# Design review: a nanobody against ribonuclease VapC

The nanobody covers a helical surface on ribonuclease VapC from Chloroflexota. Hydrophobic side chains and an arginine form one part of the site, and a short loop leading into acidic residues forms the other. All structures and effects on binding described here come from computation, with no experimental test.

Target: MKSLLDTDTCVFWLRGSASVRNHLEAVDLESVAVSVVTLAELRYGADCSTCPEDNHQAIDNFVNGITILDTDSEVARSFGEIKARLRKEGKLIEDFDLLIAATAQVHNLCLVTNNVKHFNRIDDLRLENWVTK

Starting nanobody: QVQLVESGGGLVQAGGSLRLSCAASGSISGINTYGWYRQAPGKERELVAAISSRNGNTYYADSVKGRFTISRDNAKNTVYLQMNSLKPEDTAVYYCAAMGFLDEVPYWGQGTQVTVSS

Folding the sequences together gives this model.
Amino acid sequence: MKSLLDTDTCVFWLRGSASVRNHLEAVDLESVAVSVVTLAELRYGADCSTCPEDNHQAIDNFVNGITILDTDSEVARSFGEIKARLRKEGKLIEDFDLLIAATAQVHNLCLVTNNVKHFNRIDDLRLENWVTK
Amino acid sequence: QVQLVESGGGLVQAGGSLRLSCAASGSISGINTYGWYRQAPGKERELVAAISSRNGNTYYADSVKGRFTISRDNAKNTVYLQMNSLKPEDTAVYYCAAMGFLDEVPYWGQGTQVTVSS
Repeated sequence: MKSLLDTDTCVFWLRGSASVRNHLEAVDLESVAVSVVTLAELRYGADCSTCPEDNHQAIDNFVNGITILDTDSEVARSFGEIKARLRKEGKLIEDFDLLIAATAQVHNLCLVTNNVKHFNRIDDLRLENWVTK
Repeated sequence: QVQLVESGGGLVQAGGSLRLSCAASGSISGINTYGWYRQAPGKERELVAAISSRNGNTYYADSVKGRFTISRDNAKNTVYLQMNSLKPEDTAVYYCAAMGFLDEVPYWGQGTQVTVSS
């Protein structure tokens, strides 16, 4: 399977989005992954929040049963290729998004994001948006 | 849908005490913290105190530490703010808030005025 959830999609789910929850309930959790980069962003957000322990617990509950994909040597190679091409085209996006996109490409996953226009700049990246519908 | 109704505000002399109450009704997935915010005239709304709905852990702004206590009665689904040693700078409209992931506030109360005279 499979789907890679970006950080926005995770935040929508954690805030109670019915549309994201309905999509997640329609698939096996074994087919869903998050990048370690997304997890890092969520953990940083929790540590900036008023009650970090509550937010860390929510993150723990959310990722229970979901695969967490590391930034390994293959992801680093893909990141460099994507970034160099986007730089030549004048279409750069920020590095954390590039690492998430590279993770999706290396693992042949569909990237689930509410920021479709942002990620559409990357050729051969399959995208879905679970926030609408 | 969550409804939040504050009570307990009023006029008090400096050094005095007030207890604010916030009755919460309804049910909402994604709410994990209740908070009290305040807004003085011409200022931004600021978080004063918060309490976790899961484990009861608390947060206090530095300006109120040692003077204010937040608590919750689970049976009544009511959050309290005990305000002691009140100062004129505590004068504000106090709002109850239901807080979601990463301090999102989808639900606010209507506010209750606290006025501290010298």

Numbering is sequential along each chain. The binder's CDR3 places Phe101 among the target's hydrophobic residues, Asp103 at its loop and Glu104 against its Arg15, while CDR2 meets target Glu53 and Asp54. Each mutant is made from, and compared with, the best design so far, called the parent sequence.

## 1. N32R, N55G and N57S

Binder Asn32, in CDR1, grazes target Asp54 and Asn55. In CDR2, binder Asn55 brushes target Asp54, and binder Asn57 hydrogen-bonds to target Glu53. Predicted binding drops sharply with these changes, and no reliable pose emerges. Serine may be too short to reach Glu53, but the effects cannot be separated.

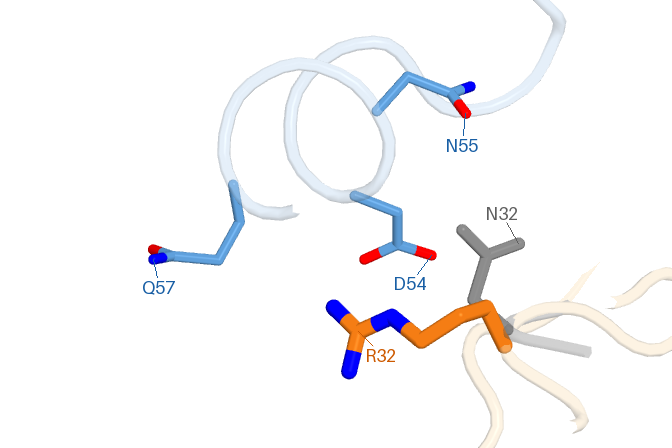
N32R is overlaid on the parent's pose near target Asp54, Asn55 and Gln57, with the old side chain gray, the new one orange and target residues blue. Throughout, dashed lines are the polar contacts of just the one model drawn; some don't hold up in repeat predictions, and the text doesn't count them.

## 2. S52H, D103L and E104W

Binder Ser52 hydrogen-bonds to target Asp54. Binder Asp103 packs against target Ser49 and Thr50, hydrogen-bonding to the latter's backbone and side chain, while binder Glu104 forms a salt bridge with target Arg15. Carrying these changes, the modeled complex appears far less stable than the parent's, and its arrangement is uncertain. Replacing both CDR3 carboxylates with hydrophobic groups plausibly contributes.

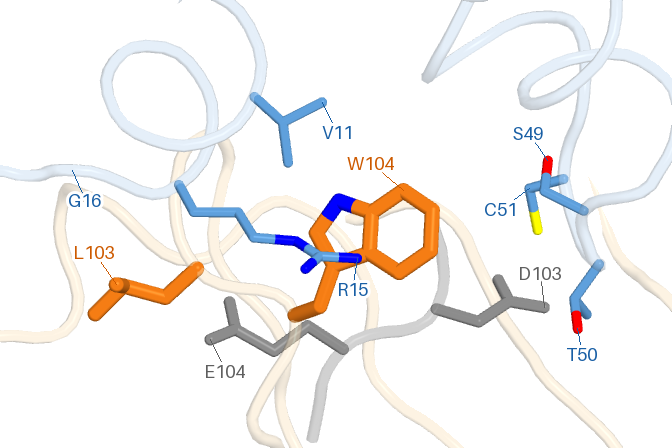
D103L and E104W are overlaid on the parent's pose near target Arg15, Ser49 and Thr50.

## 3. D103E

This change lengthens the binder aspartate that holds target Ser49 and Thr50, keeping its charge. Our model suggests that it hinders recognition of the target. The glutamate hydrogen-bonds to target Asn55 and the backbone of Thr50 and Cys51, but gives up Ser49 and the bond to the Thr50 side chain. Binder Glu104 also loses its salt bridge. The extra methylene seems to put the carboxylate out of register with the loop.

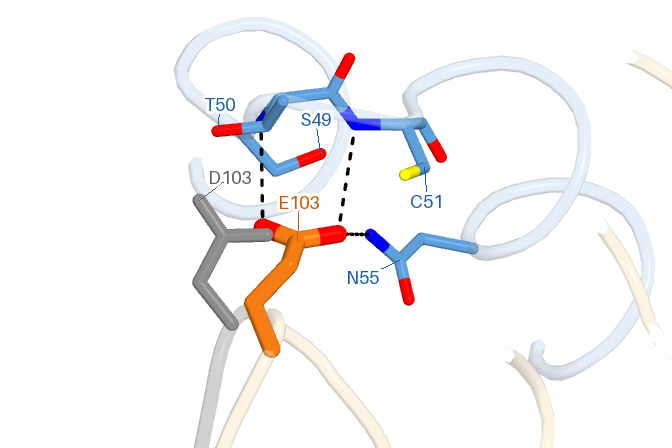
D103E is shown with target Ser49, Thr50, Cys51 and Asn55.

## 4. N32R, N57S and M99R

Binder Asn32 sits lightly against target Asp54 and Asn55, binder Asn57 bonds to target Glu53, and binder Met99 just reaches target Thr50. Computed binding falls steeply, leaving no dependable pose. Arginines might seem suited to an acidic patch, but they also need room. N32R and N57S recur from mutant 1, so either could be responsible, as could M99R.

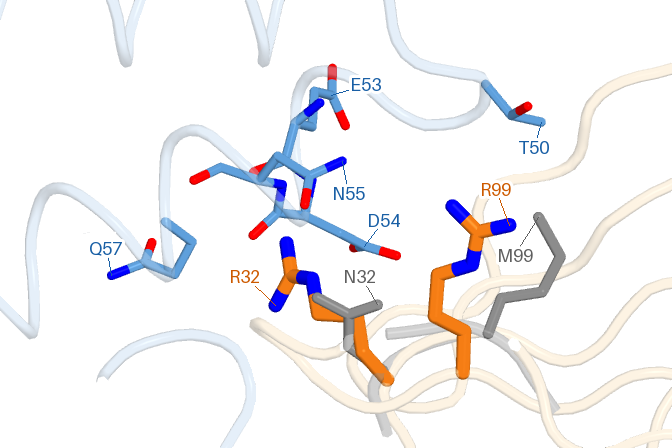
N32R and M99R are overlaid on the parent's pose near target Thr50, Glu53 and Asp54.

## 5. D103H

Histidine replaces the binder aspartate that hydrogen-bonds to target Thr50. The predicted complex appears much less stable than the parent's, with no settled orientation. A bulkier, mostly neutral ring probably cannot reproduce the compact carboxylate's bonds to the loop.

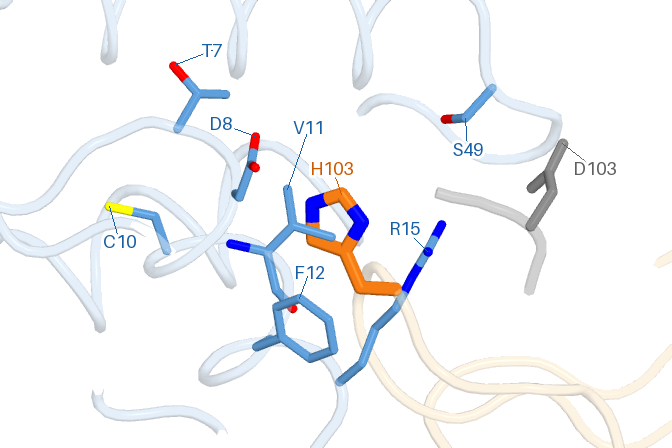
D103H is overlaid on the parent's pose with target residues including Asp8, Val11, Arg15 and Ser49.

## 6. A50D, N55I and G100Y

Binder Ala50 skims target Thr50, binder Asn55 skims target Asp54, and binder Gly100 has no persistent target contact. The model suggests that these changes severely hinder recognition, and it cannot place the nanobody reliably. A buried charge or lost glycine flexibility could matter, but neither is tested alone.

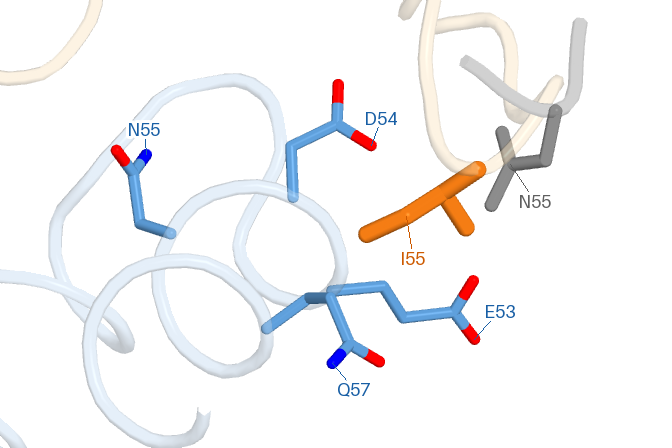
N55I is overlaid on the parent's pose near target Glu53, Asp54, Asn55 and Gln57.

## 7. N32L

Binder Asn32, in slight contact with target Asp54 and Asn55, becomes a hydrophobic residue of similar size. Predicted binding goes up, and this mutant becomes the parent sequence. Leu32 packs against target Asn55 and Ala58, and binder Thr33 now rests on target Cys51. Binder Leu102 loses its packing with target Ala46 and Asn55, but better nonpolar coverage of the helix by CDR1 apparently outweighs that.

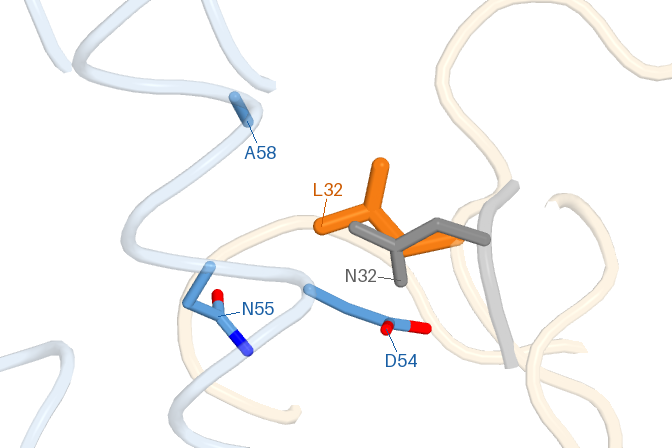
N32L is shown with target Asp54, Asn55 and Ala58.

## 8. F101L

Binder Phe101 packs against target Val11, Leu14, Leu42, Asn55, Ala58 and Ile59, and its backbone hydrogen-bonds to target Arg15. With leucine here, the modeled complex appears far less stable than the parent's and has no trustworthy pose. Hydrophobicity alone seems insufficient, since this pocket probably needs the ring's size and flat shape.

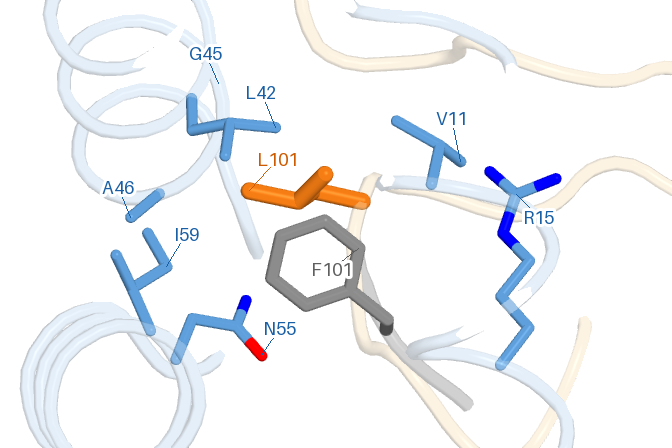
F101L is shown with target residues including Val11, Arg15, Leu42 and Ile59.

## 9. S52F, R54N and D103N

Binder Ser52 bonds to target Asp54, binder Arg54 lies against target Gln57, and binder Asp103 holds the target's loop. Our model suggests that recognition suffers greatly, and it finds no convincing placement. Phenylalanine cannot supply the serine's hydrogen bond, and asparagine lacks the aspartate's charge, but this mutant isolates neither effect.

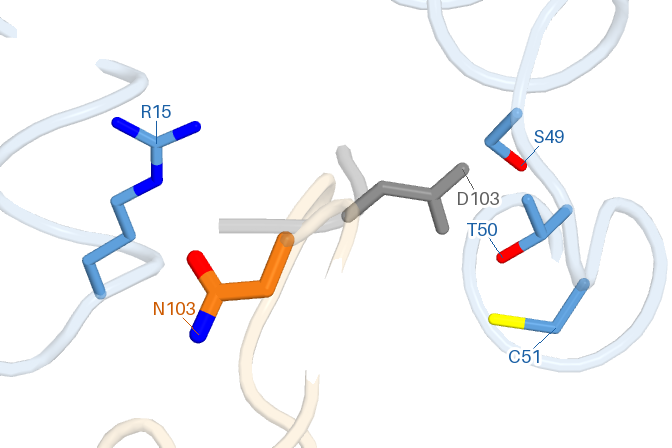
D103N is shown with target Arg15, Ser49, Thr50 and Cys51.

## 10. L32Q, T33H and S52Y

Binder Leu32 covers target Asn55 and Ala58, binder Thr33 touches target Cys51, and binder Ser52 bonds to target Asp54. Computed binding goes down sharply, and the pose is unresolved. Making Leu32 polar may undo its packing, while the new rings may crowd the interface.

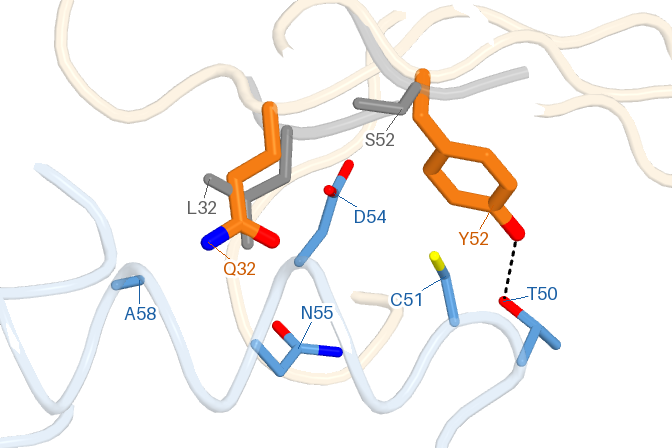
L32Q and S52Y are shown with target Thr50, Cys51, Asp54, Asn55 and Ala58.

## 11. T33V

Binder Thr33, which rests on target Cys51, exchanges its hydroxyl for a methyl group. The predicted complex appears much less stable than the parent's, with no reliable binding mode. The known contact does not explain so large an effect. A branched, wholly nonpolar side chain may sit poorly here.

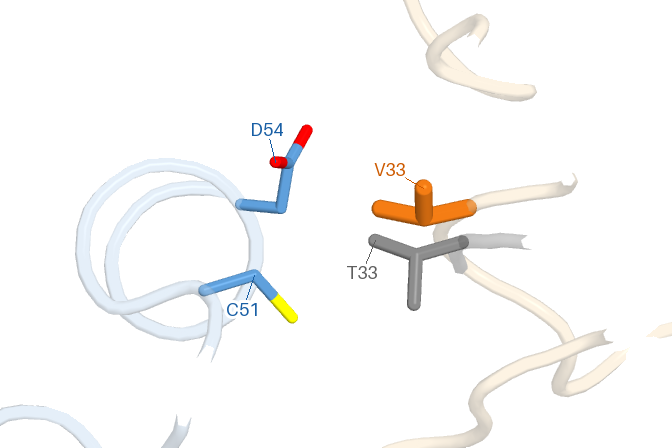
T33V is shown with target Cys51 and Asp54.

## 12. D103N

This time the binder aspartate at target Ser49 and Thr50 becomes an amide with no accompanying change. The model suggests that this strongly hinders recognition. Asn103 leaves the loop and hydrogen-bonds to target Arg15, while binder Glu104 loses its salt bridge to that arginine. Binder Leu32 gains contact with target Asp54, and the backbone of binder Leu102 bonds to Arg15, without making up the loss. Taken with the glutamate and histidine results, this implies that both charge and length matter.

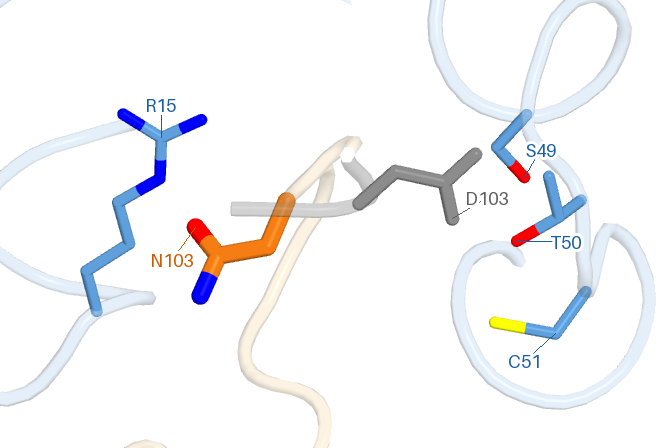
D103N is shown beside target Arg15, Ser49, Thr50 and Cys51.

## 13. L102T

Binder Leu102 packs against target Gly45, and its backbone hydrogen-bonds to target Asn55. Predicted binding drops heavily with threonine, and no clear pose remains. A shorter, polar side chain probably covers too little of the helix face exposed at Gly45.

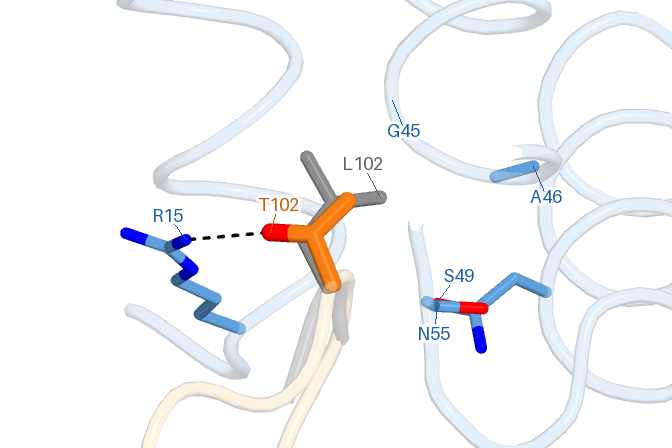
L102T is shown with target Arg15, Gly45, Ala46, Ser49 and Asn55.

## 14. S52N

Binder Ser52, hydrogen-bonded to target Asp54, becomes a larger polar residue. Carrying S52N, the modeled complex appears far less stable than the parent's. Yet Asn52 keeps the bond and packs against Asp54, while binder Leu102 gains a backbone bond to target Arg15 and packing with target Asn55. These contacts do not account for the result, although every larger residue tried here belongs to a poorer mutant, hinting at limited room.

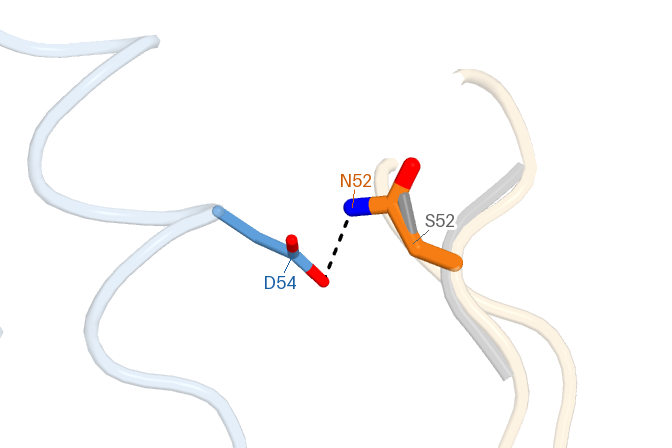
S52N is shown with target Asp54.

## 15. R54N

Binder Arg54, lying against target Gln57, becomes shorter and neutral. Our model suggests that this enhances recognition, so the change joins N32L in the parent sequence. Binder Asn54 only grazes target Asp54. Binder Leu32 now packs against that aspartate, and the backbone of binder Leu102 bonds to target Arg15. Both contacts also appear in mutant 12, so they alone cannot explain the gain. Removing a long, flexible side chain may help the loops settle.

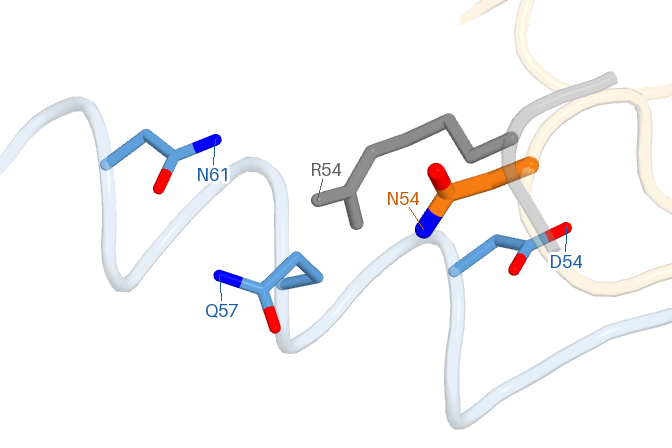
R54N is shown with target Asp54, Gln57 and Asn61.

## 16. S29D, T33A and L102Y

Binder Ser29 has no lasting target contact, and binder Thr33 touches target Cys51. Binder Leu102 covers target Gly45 and bonds through its backbone to target Arg15 and Asn55. Computed binding goes up, and all three changes enter the parent sequence.

Tyr102 keeps those backbone bonds, spreads across target Val11, Leu42, Gly45 and Ala46, and hydrogen-bonds to the Leu42 backbone. Binder Phe101 trades target Leu42 for packing against Arg15, and binder Asn54 now bonds to target Asp54. Binder Asp29 stays clear of the target, and binder Ala33 hardly reaches Cys51. The tyrosine's fuller coverage is a plausible source of the gain, but no mutant isolates it.

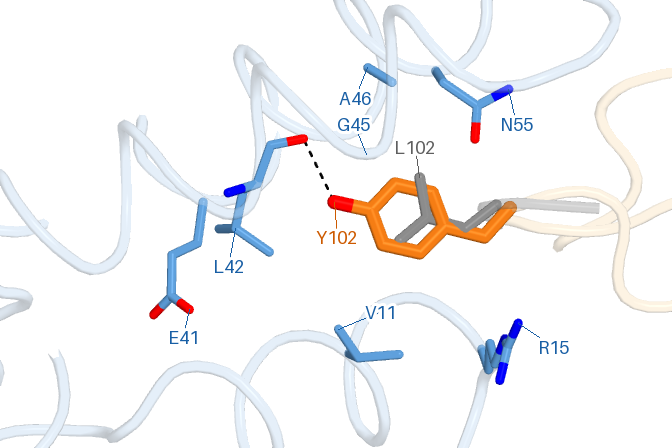
L102Y is shown with target residues including Val11, Arg15, Leu42, Gly45, Ala46 and Asn55.

## 17. Y59M

Binder Tyr59, in CDR2, packs against target Thr50. With methionine, the predicted complex appears less stable than the parent's, and the change is dropped. Met59 still touches Thr50, so the contacts leave the loss unexplained. A rigid ring may support the loop better than a flexible chain.

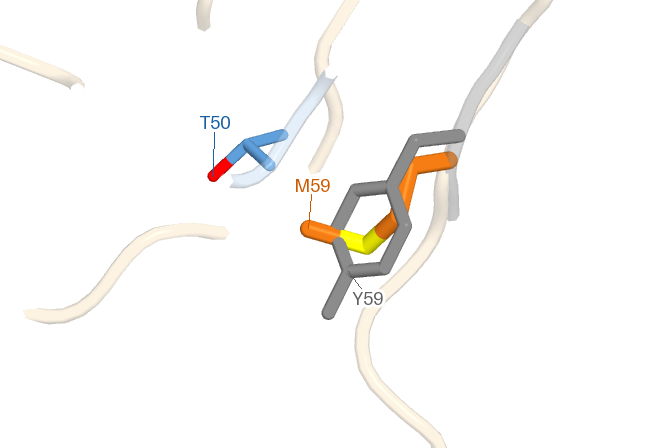
Y59M is shown with target Thr50.

## The resulting design

Mutant 16 is the best overall, carrying S29D, N32L, T33A, R54N and L102Y. Its predicted binding is far better than that of the starting nanobody, and its interface is modeled with confidence.

Final nanobody: QVQLVESGGGLVQAGGSLRLSCAASGSIDGILAYGWYRQAPGKERELVAAISSNNGNTYYADSVKGRFTISRDNAKNTVYLQMNSLKPEDTAVYYCAAMGFYDEVPYWGQGTQVTVSS

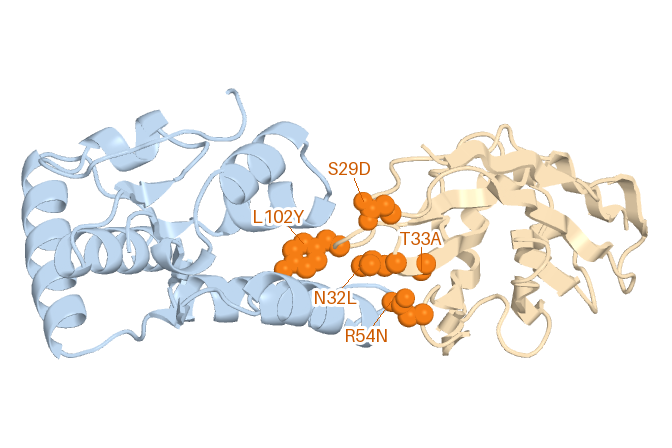
The whole final complex shows the target in pale blue, the binder in pale orange and the side chains that differ from the start as orange spheres.

## What this target wants from a binder

The predictions favor an interface centered on CDR3. Binder Phe101 fills the pocket around target Val11, Leu14 and Ile59. Position 102 appears to suit a large side chain over target Gly45, with tyrosine supported as part of a combination. Binder Asp103 supplies a short carboxylate for target Thr50. Binder Glu104 stays against target Arg15, though only as a packing contact in the final model.

Around this core, the predictions favor binder Leu32 against target Ala58, and binder Tyr59 beside framework Leu47 on target Thr50. The target's acidic patch is met by compact, neutral hydrogen-bond donors: binder Ser52 and Asn54 at target Asp54, and binder Asn57 at target Glu53.

The predictions argue against shrinking binder residues 101 or 102, enlarging Ser52, altering the length or charge of Asp103, and placing valine at 33 or methionine at 59. Even conservative changes can be costly on this surface, and extra contacts do not by themselves mean better predicted binding.